# Refining a minibinder against a C39 family peptidase

The target is a C39 family peptidase from Caldilineaceae, possibly one domain of a larger protein. The binding site is a largely helical surface, flanked by loops, that mixes hydrophobic and acidic side chains. All structures and binding outcomes here are computed, and none has been measured.

Target sequence: MQRAVTLRRAHPPAKRSKTMSRLSRVRYEAQLEDGYCLPACARMVLAALDVPLSQQAIALRLQTSDAGTPFSRLRRLADANLNVDVQAGGTIEQISTAIAADIPVIAAVDATWLPHAQIESPHAVVVVNLSASQISILDPAAGNEVIDVPLDAWLAAWIEMDCIYAVITR

Starting binder: EKEREKEKEKEELRRLIKELQKLLRQLKRFAPRSGSPGKKKVFRAFIEAVIEAIVFIFKRLLAR

Modelled complex:
């Protein structure tokens, strides 16, 4: 049974854009089908920037296949109004800095290391919060609620994908 | 002053996290290709110890 995922600072949808932080405006969106984890993550972070691209429009731009999408193709979303920064070898401090700046982070992980995950393949998630012990993610394959992952499990999952992450800003 | 020294300590903790995550990535590349379960178990325990160190230092960074 799915519920809409809400961030703690989220407000009713009708008034979210004027007074809410970007992180509080990120809304969970389940991937449309297998192989759509990256388009779904991009959709969630772009919607919080009021960029109205659907998962399907994003997948077309990224040339998403049944096997998924190479993470670095997120750079194809860049244009005159959007900056897309993709980095390998990221650190938890860099994620912390992005979150403190009100920027959600897309990360690639090996889902076998995530306690909640039912899939075993390379995967993409959106990071929306970080504490001393846990990282809070939206997993487009897992359901509609924020999932808190122990930081040690996160690091194990993230290193398997070379600690790659992306941020999208205006 | 004390504010400058606090920021210097934070900078050193950030550098340490960066170096430990770099070590972790190098250790992953160095992982045994094949071998006994015992060799794989020892290598995994070492990886886990490095991860624990990173988490410990990150907690200290946030406490500052």
């Amino acid at each position: 049974m799915q519920r809409a995922v809400t961030l703690r600072r989220a407000h009713p949808p009708a008034k979210r854009s004027k007074t809410m932080s970007r992180l509080s405006r990120v809304r969970y969106e389940a991937q449309l089908e297998d192989g759509y984890c990256l388009p779904a993550c991009a959709r969630m972070v772009l919607a919080a920037l009021d960029v109205p691209l659907s998962q399907q429009a994003i997948a077309l731009r990224l040339q998403t296949s049944d096997a998924g999408t190479p993470f670095s193709r997120l750079r194809r979303l860049a244009d005159a109004n959007l900056n897309v920064d993709v980095q390998a070898g990221g650190t938890i401090e860099q994620i912390s800095t992005a979150i403190a700046a009100d920027i959600p982070v897309i990360a690639a992980v090996d889902a076998t290391w995530l306690p909640h995950a039912q899939i075993e393949s390379p995967h993409a998630v959106v990071v929306v919060n970080l504490s001393a012990s846990q990282i809070s993610i939206l997993d487009p394959a897992a359901g509609n609620e924020v999932i808190d992952v122990p930081l040690d499990a996160w690091l194990a999952a993230w290193i398997e994908m070379d600690c790659i992450y992306a941020v999208i800003t205006r | 002053e004390k504010e400058r020294e606090k920021e210097k300590e934070k900078e050193e903790l950030r550098r340490l996290i960066k170096e430990l995550q770099k070590l972790l990535r190098q250790l992953k590349r160095f992982a045994p290709r094949s071998g006994s379960p015992g060799k794989k178990k020892v290598f995994r325990a070492f990886i886990e110890a490095v991860i624990e160190a990173i988490v410990f230092i990150f907690k200290r960074l946030l406490a500052r």

The binder has 64 residues and meets the target through two helices. Below, residues numbered up to 64 are the binder's, and all higher numbers are the target's. Each step mutates the best design so far, called the parent, and is compared with it.

## 1. Leu24Phe

Against the target, Leu24Phe makes for a far worse predicted binder. Both side chains rest against the target's Ile159 from the first helix, but with phenylalanine, Arg25 loses Gly89 and its salt bridge to Asp162, while Ile51 loses Leu155. The bulkier ring probably nudges its neighbours out of place.

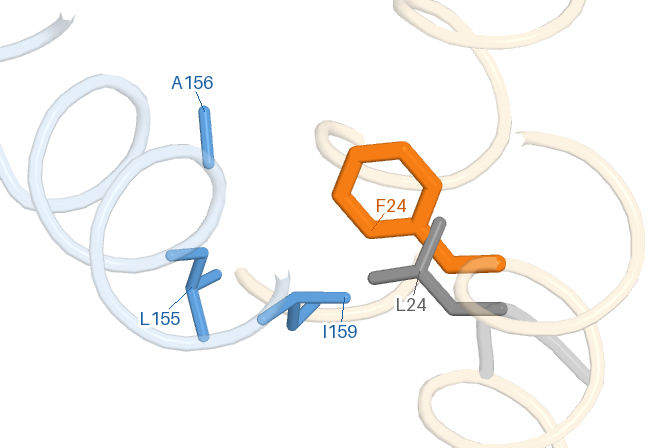
Leu24Phe near Leu155, Ala156 and Ile159, with the old side chain gray, the new one orange and target residues blue. Throughout, dashed lines are the polar contacts of just the one model drawn; only those that persist from model to model count as bonds in the text.

## 2. Phe58Leu

Computed affinity following Phe58Leu turns out much lower. From the second helix, Phe58 covers a mostly hydrophobic patch formed by Ile92, Ser96, Leu130 and Leu151. With leucine, the binder has no reliable placement, which suggests that the patch needs the ring's broad surface.

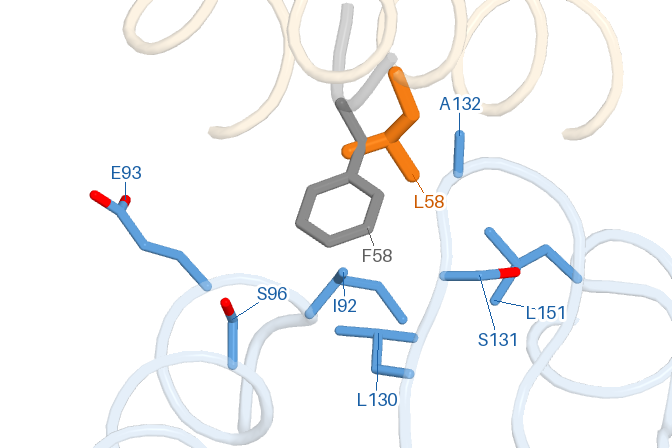
Phe58Leu with the target's Ile92, Ser96, Leu130 and Leu151.

## 3. Gln21Tyr + Ile51Tyr + Val55Arg

Gln21Tyr + Ile51Tyr + Val55Arg is likely a major setback. In the parent, Gln21 hydrogen-bonds to the backbone of Gly90 and Ile92, Ile51 lies against Asp152, Leu155 and Ala156, and Val55 meets Leu151 and Asp152. All the replacements are larger, and no convincing complex forms. Crowding is plausible, though no single mutation can be blamed.

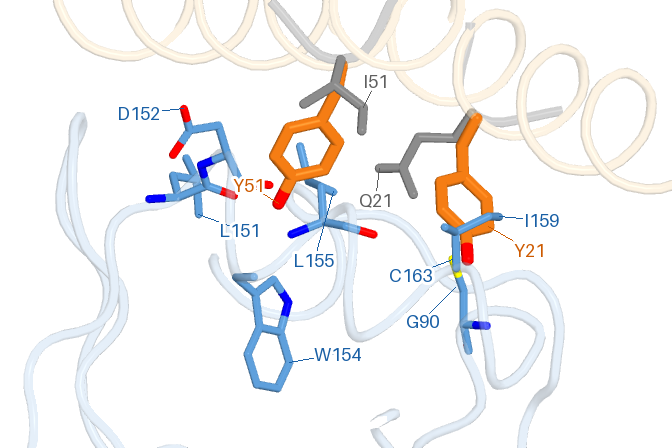
Gln21Tyr and Ile51Tyr overlaid on the parent's pose, near Gly90, Asp152 and Leu155.

## 4. Ile54Pro

For modelled binding, Ile54Pro is very harmful. Ile54 touches Leu155, whereas the proline variant finds no dependable position. Proline lacks a backbone amide hydrogen and tends to kink helices, so it may distort the second helix.

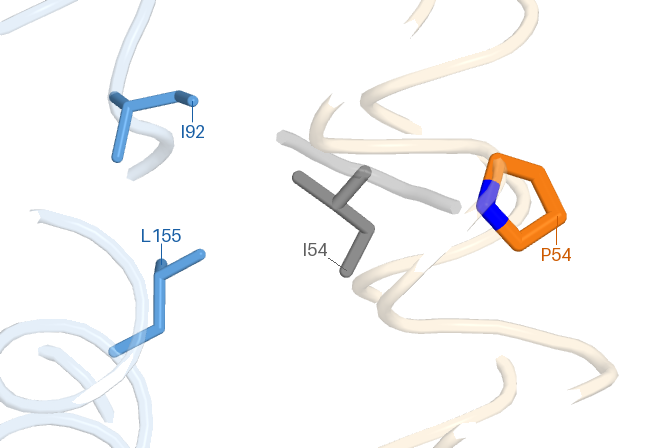
Ile54Pro overlaid on the parent's pose, beside Ile92 and Leu155.

## 5. Val55Trp

Val55Trp makes for a much poorer binder in the prediction. Valine sits against Leu151 and Asp152; with tryptophan, the binding mode becomes uncertain. There is probably too little room for so large a ring system.

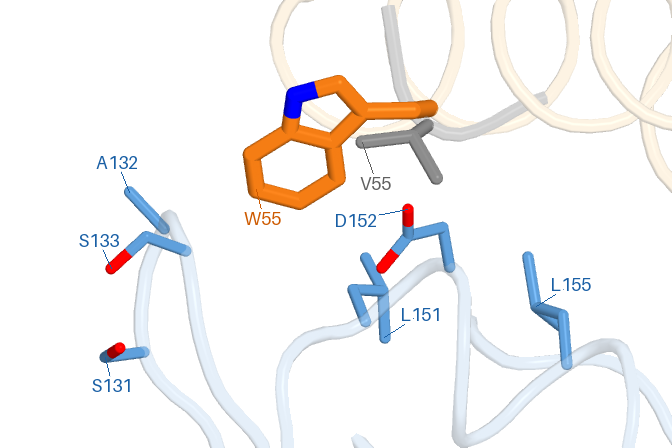
Val55Trp with the target's Ala132, Leu151, Asp152 and Leu155.

## 6. Lys28Glu + Val55Ala + Leu62Gln

Predicted affinity after Lys28Glu + Val55Ala + Leu62Gln falls sharply. Residue 28 still touches Ile159, but its salt bridge to Glu160 becomes a close approach of negative charges. Ala55 only grazes Leu151 and Leu155, while Gln62 keeps leucine's contact with Ala132.

Arg44 gains a salt bridge to Glu160 and Phe58 reaches Ala132, without rescuing the design. Repulsion and looser packing could both contribute.

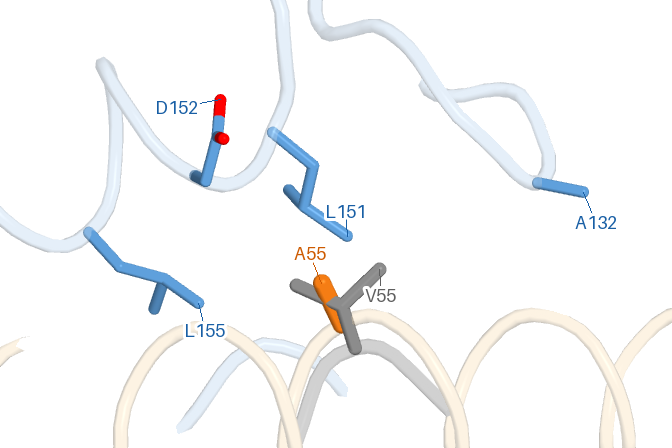
Val55Ala with the target's Leu151, Asp152 and Leu155.

## 7. Lys18Arg + Arg25Lys + Lys59Ile

Lys18Arg + Arg25Lys + Lys59Ile is likely a large step backward. Residue 18 stays against Thr91. Lys25 preserves the salt bridge to Asp162 but gives up Gly89 and Ile159, and Ile59 keeps Ala132 but loses Ser133. The lost packing may explain the drop, although the mutations are not tested separately.

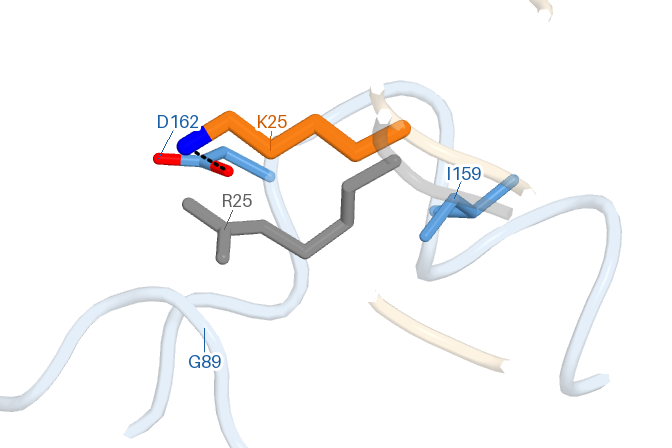
Arg25Lys with the target's Gly89, Ile159 and Asp162.

## 8. Ile54Arg

Ile54Arg does serious harm to predicted binding. Isoleucine's contact with Leu155 gives way to a complex with no settled arrangement. A long, charged side chain is presumably hard to accommodate against this hydrophobic spot. The starting design remains the parent.

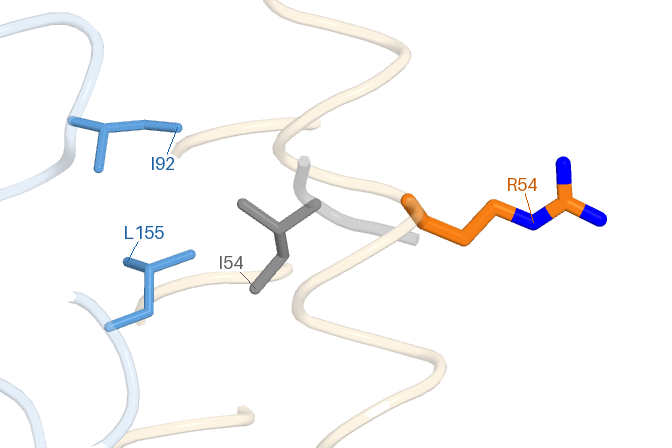
Ile54Arg overlaid on the parent's pose, beside Ile92 and Leu155.

## 9. Arg25Leu

Against the target, Arg25Leu makes for a better predicted binder. Arginine touches Gly89 and Ile159 and pairs with Asp162; leucine gives up Gly89 and the charge pair, but lies against both Ile159 and Asp162. Elsewhere, Phe58 gains Ala132 and Lys28 loses its salt bridge to Glu160.

Packing against Ile159 may matter more here than charge, since exposed salt bridges compete with water and often contribute little. This variant becomes the parent.

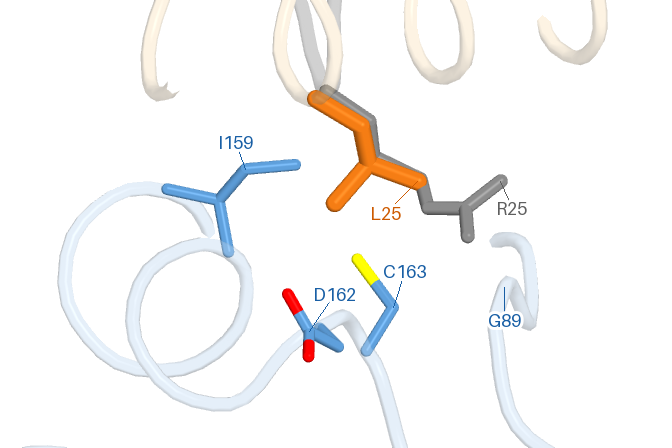
Arg25Leu with the target's Gly89, Ile159 and Asp162.

## 10. Ala31Arg

Modelled affinity following Ala31Arg turns out higher. Ala31, in the loop after the first helix, makes no lasting contact with the target. Arginine reaches far enough to form a salt bridge with Glu160, apparently adding an interaction without sacrificing any packing. The mutation is carried forward.

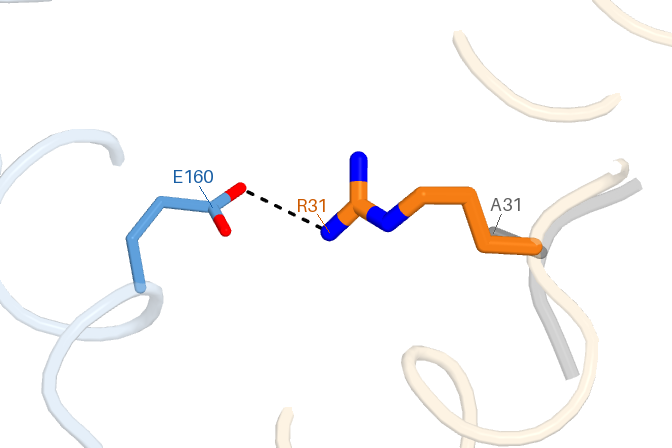
Ala31Arg with the target's Glu160.

## 11. Arg14Asn + Arg31Lys + Val55Leu

Arg14Asn + Arg31Lys + Val55Leu is likely a severe setback. The parent has salt bridges from Arg14 to Glu93 and from Arg31 to Glu160, with Val55 against Leu151. The variant cannot be placed reliably, so the fate of each contact is unknown. Enlarging residue 55 is one suspect, given step 5.

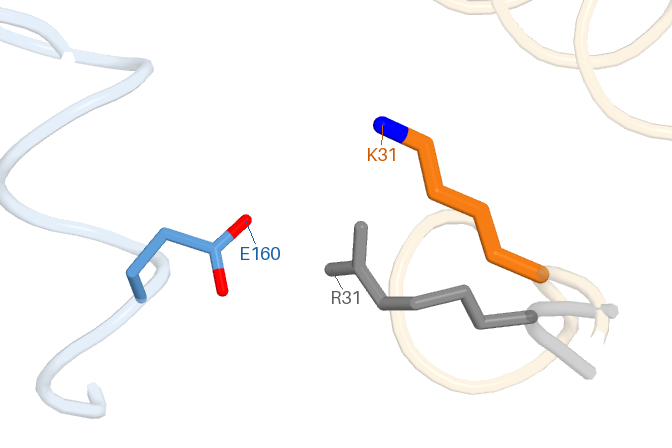
Arg31Lys overlaid on the parent's pose, beside Glu160.

## 12. Arg14Ala + Ile54Thr + Leu61Tyr

For computed binding, Arg14Ala + Ile54Thr + Leu61Tyr is beneficial. Ala14 still touches Glu93, though the salt bridge is gone. Thr54, compact and branched like isoleucine, keeps the contact with Leu155. Tyr61, on the second helix, retains leucine's contact with Glu93 and adds a hydrogen bond to it.

Tyrosine may take over from arginine as the polar partner of Glu93, but the gain belongs to the combination. All three mutations enter the parent.

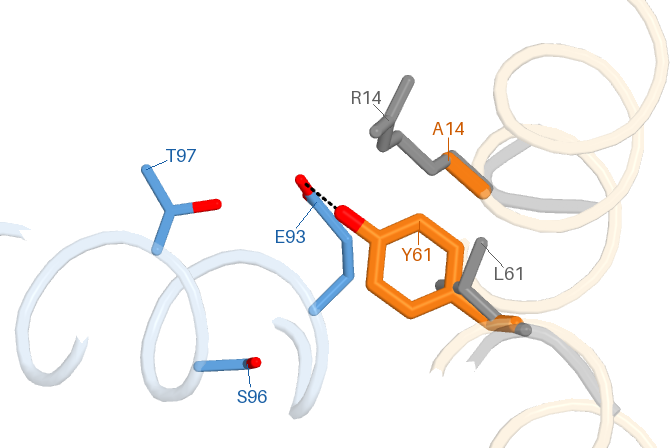
Leu61Tyr and Arg14Ala with the target's Glu93, Ser96 and Thr97.

## 13. Glu11Lys + Val55Ile + Arg60Lys

Glu11Lys + Val55Ile + Arg60Lys makes for a far weaker predicted binder. Neither Glu11 nor Arg60 engages the target consistently, whereas Val55 meets Leu151 and Asp152. The variant has no trustworthy binding mode. Suspicion falls on residue 55, though the other mutations could act indirectly.

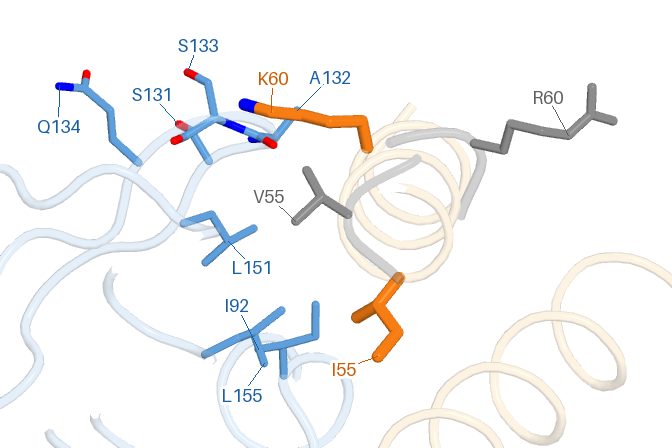
Val55Ile and Arg60Lys overlaid on the parent's pose, near Ala132, Leu151 and Leu155.

## 14. Glu48Met

Predicted affinity following Glu48Met is essentially unchanged. Glu48, on the second helix, has no regular target partner, while methionine reaches Trp113. Methionine generally suits aromatic surfaces, but this contact seems to add little, and the parent keeps glutamate.

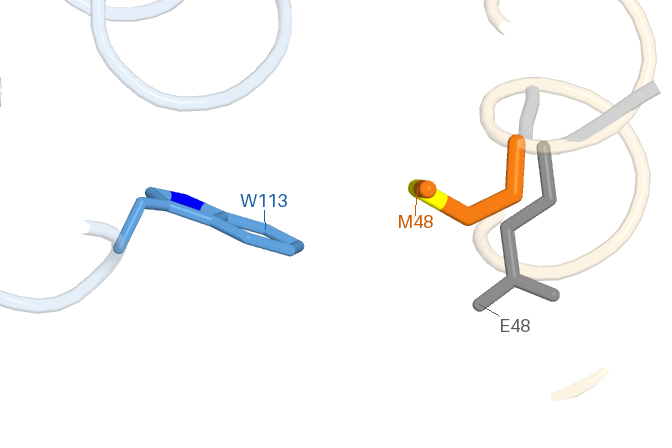
Glu48Met with the target's Trp113.

## 15. Val55Ile

Val55Ile alone is likely a major loss. Isoleucine adds just one carbon to the side chain facing Leu151 and Asp152, yet the binder no longer finds a well-defined position. This mutation could account for step 13 by itself, and it points to a very tight fit.

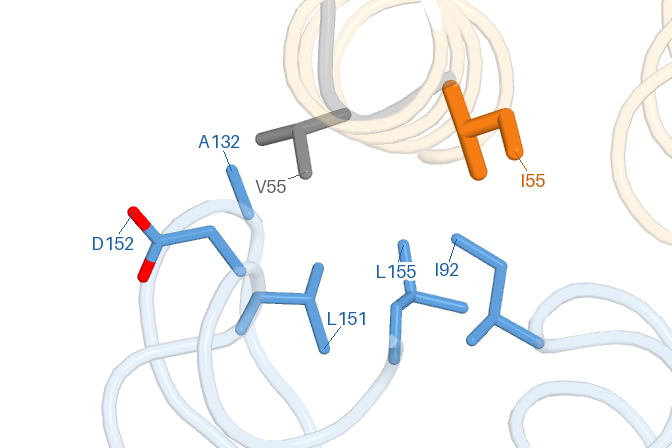
Val55Ile overlaid on the parent's pose, near Leu151, Asp152 and Leu155.

## 16. Lys59Ala

For modelled binding, Lys59Ala is of little consequence. Lysine rests against Ala132, which alanine only brushes, and Ile17 picks up a contact with Glu93. Neither length nor charge appears essential at position 59. The parent is retained.

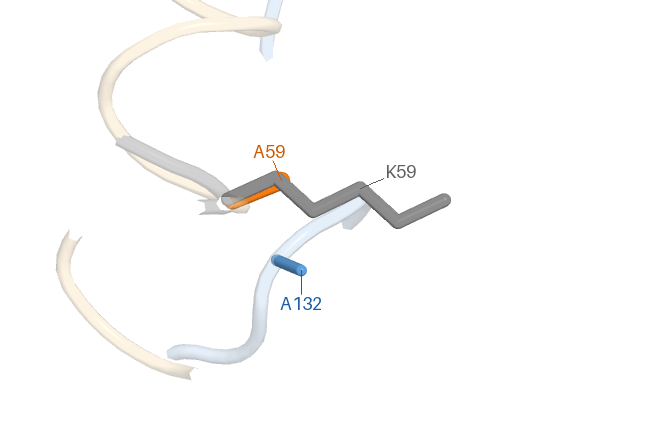
Lys59Ala with the target's Ala132.

## 17. Arg44Gln

Arg44Gln makes for a roughly unchanged binder in the prediction. Arginine, on the second helix, lies against Trp113, which glutamine scarcely reaches. Lys28 also loses its packing against Ile159 and a hydrogen bond to the Glu160 backbone. As in step 14, contact with Trp113 seems to count for little, and the mutation is not kept.

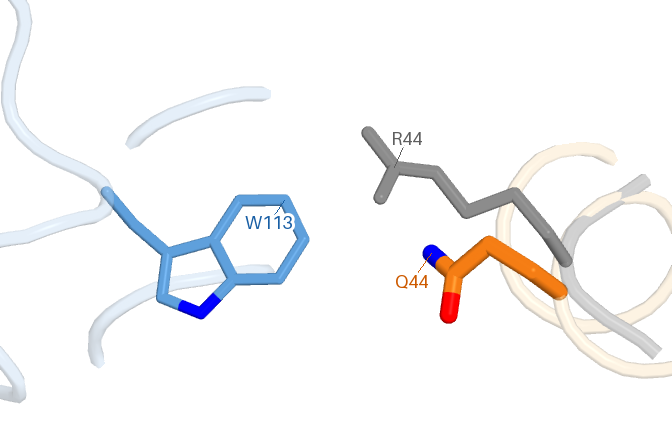
Arg44Gln with the target's Trp113.

## 18. Gln21Trp

Computed affinity following Gln21Trp turns out far lower. Tryptophan keeps the hydrogen bond to the Gly90 backbone and the contacts with Thr91 and Leu155, and newly reaches Trp158 and Cys163. However, the hydrogen bond to the Ile92 backbone disappears, Lys18 loses Thr91, and Thr54 loses Leu155. Glutamine's amide can both donate and accept hydrogen bonds, and extra bulk seems a poor substitute.

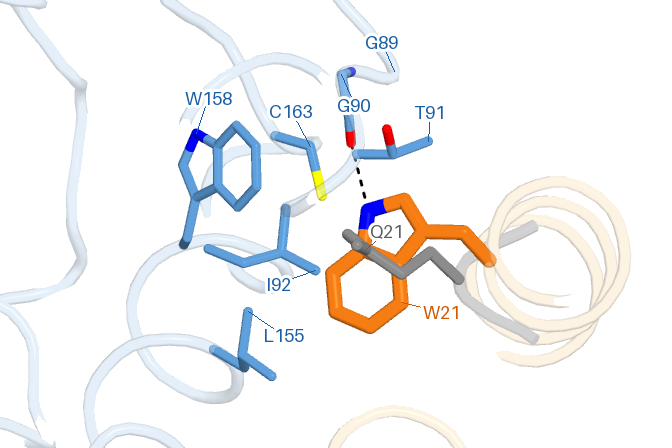
Gln21Trp with the target's Gly90, Thr91, Ile92, Leu155, Trp158 and Cys163.

## What this target wants from a binder

The best design is the one from step 12, carrying Arg14Ala + Arg25Leu + Ala31Arg + Ile54Thr + Leu61Tyr. It is predicted to bind far better than the starting design, with a confidently modelled interface.

Final binder: EKEREKEKEKEELARLIKELQKLLLQLKRFRPRSGSPGKKKVFRAFIEAVIEATVFIFKRYLAR

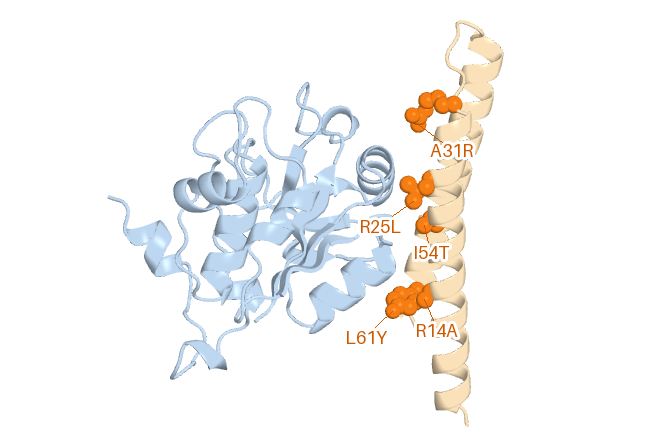
The final complex, with the target pale blue, the binder pale orange and side chains that differ from the start as orange spheres.

The predictions favor a closely fitted hydrophobic core. On the binder's second helix, that means aromatic Phe58 over the target's Ile92, Leu130 and Leu151, valine at 55, and a compact, branched residue at 54 beside Leu155, where Ile51 also sits. On the first helix, they favor leucines at 24 and 25 against Ile159, with Gln21 bonding to the backbone of Gly90 and Ile92.

Around that core, they favor partners for the target's acidic residues: Arg31 for Glu160 and, on the evidence of a combined change, Tyr61 for Glu93. Positions 44, 48 and 59 look more forgiving.

They disfavor larger rings at 21 and 24, leucine at 58, proline or arginine at 54, and probably a negative charge at 28. Position 55 appears especially strict, as every variant that replaces its valine is predicted to bind far worse.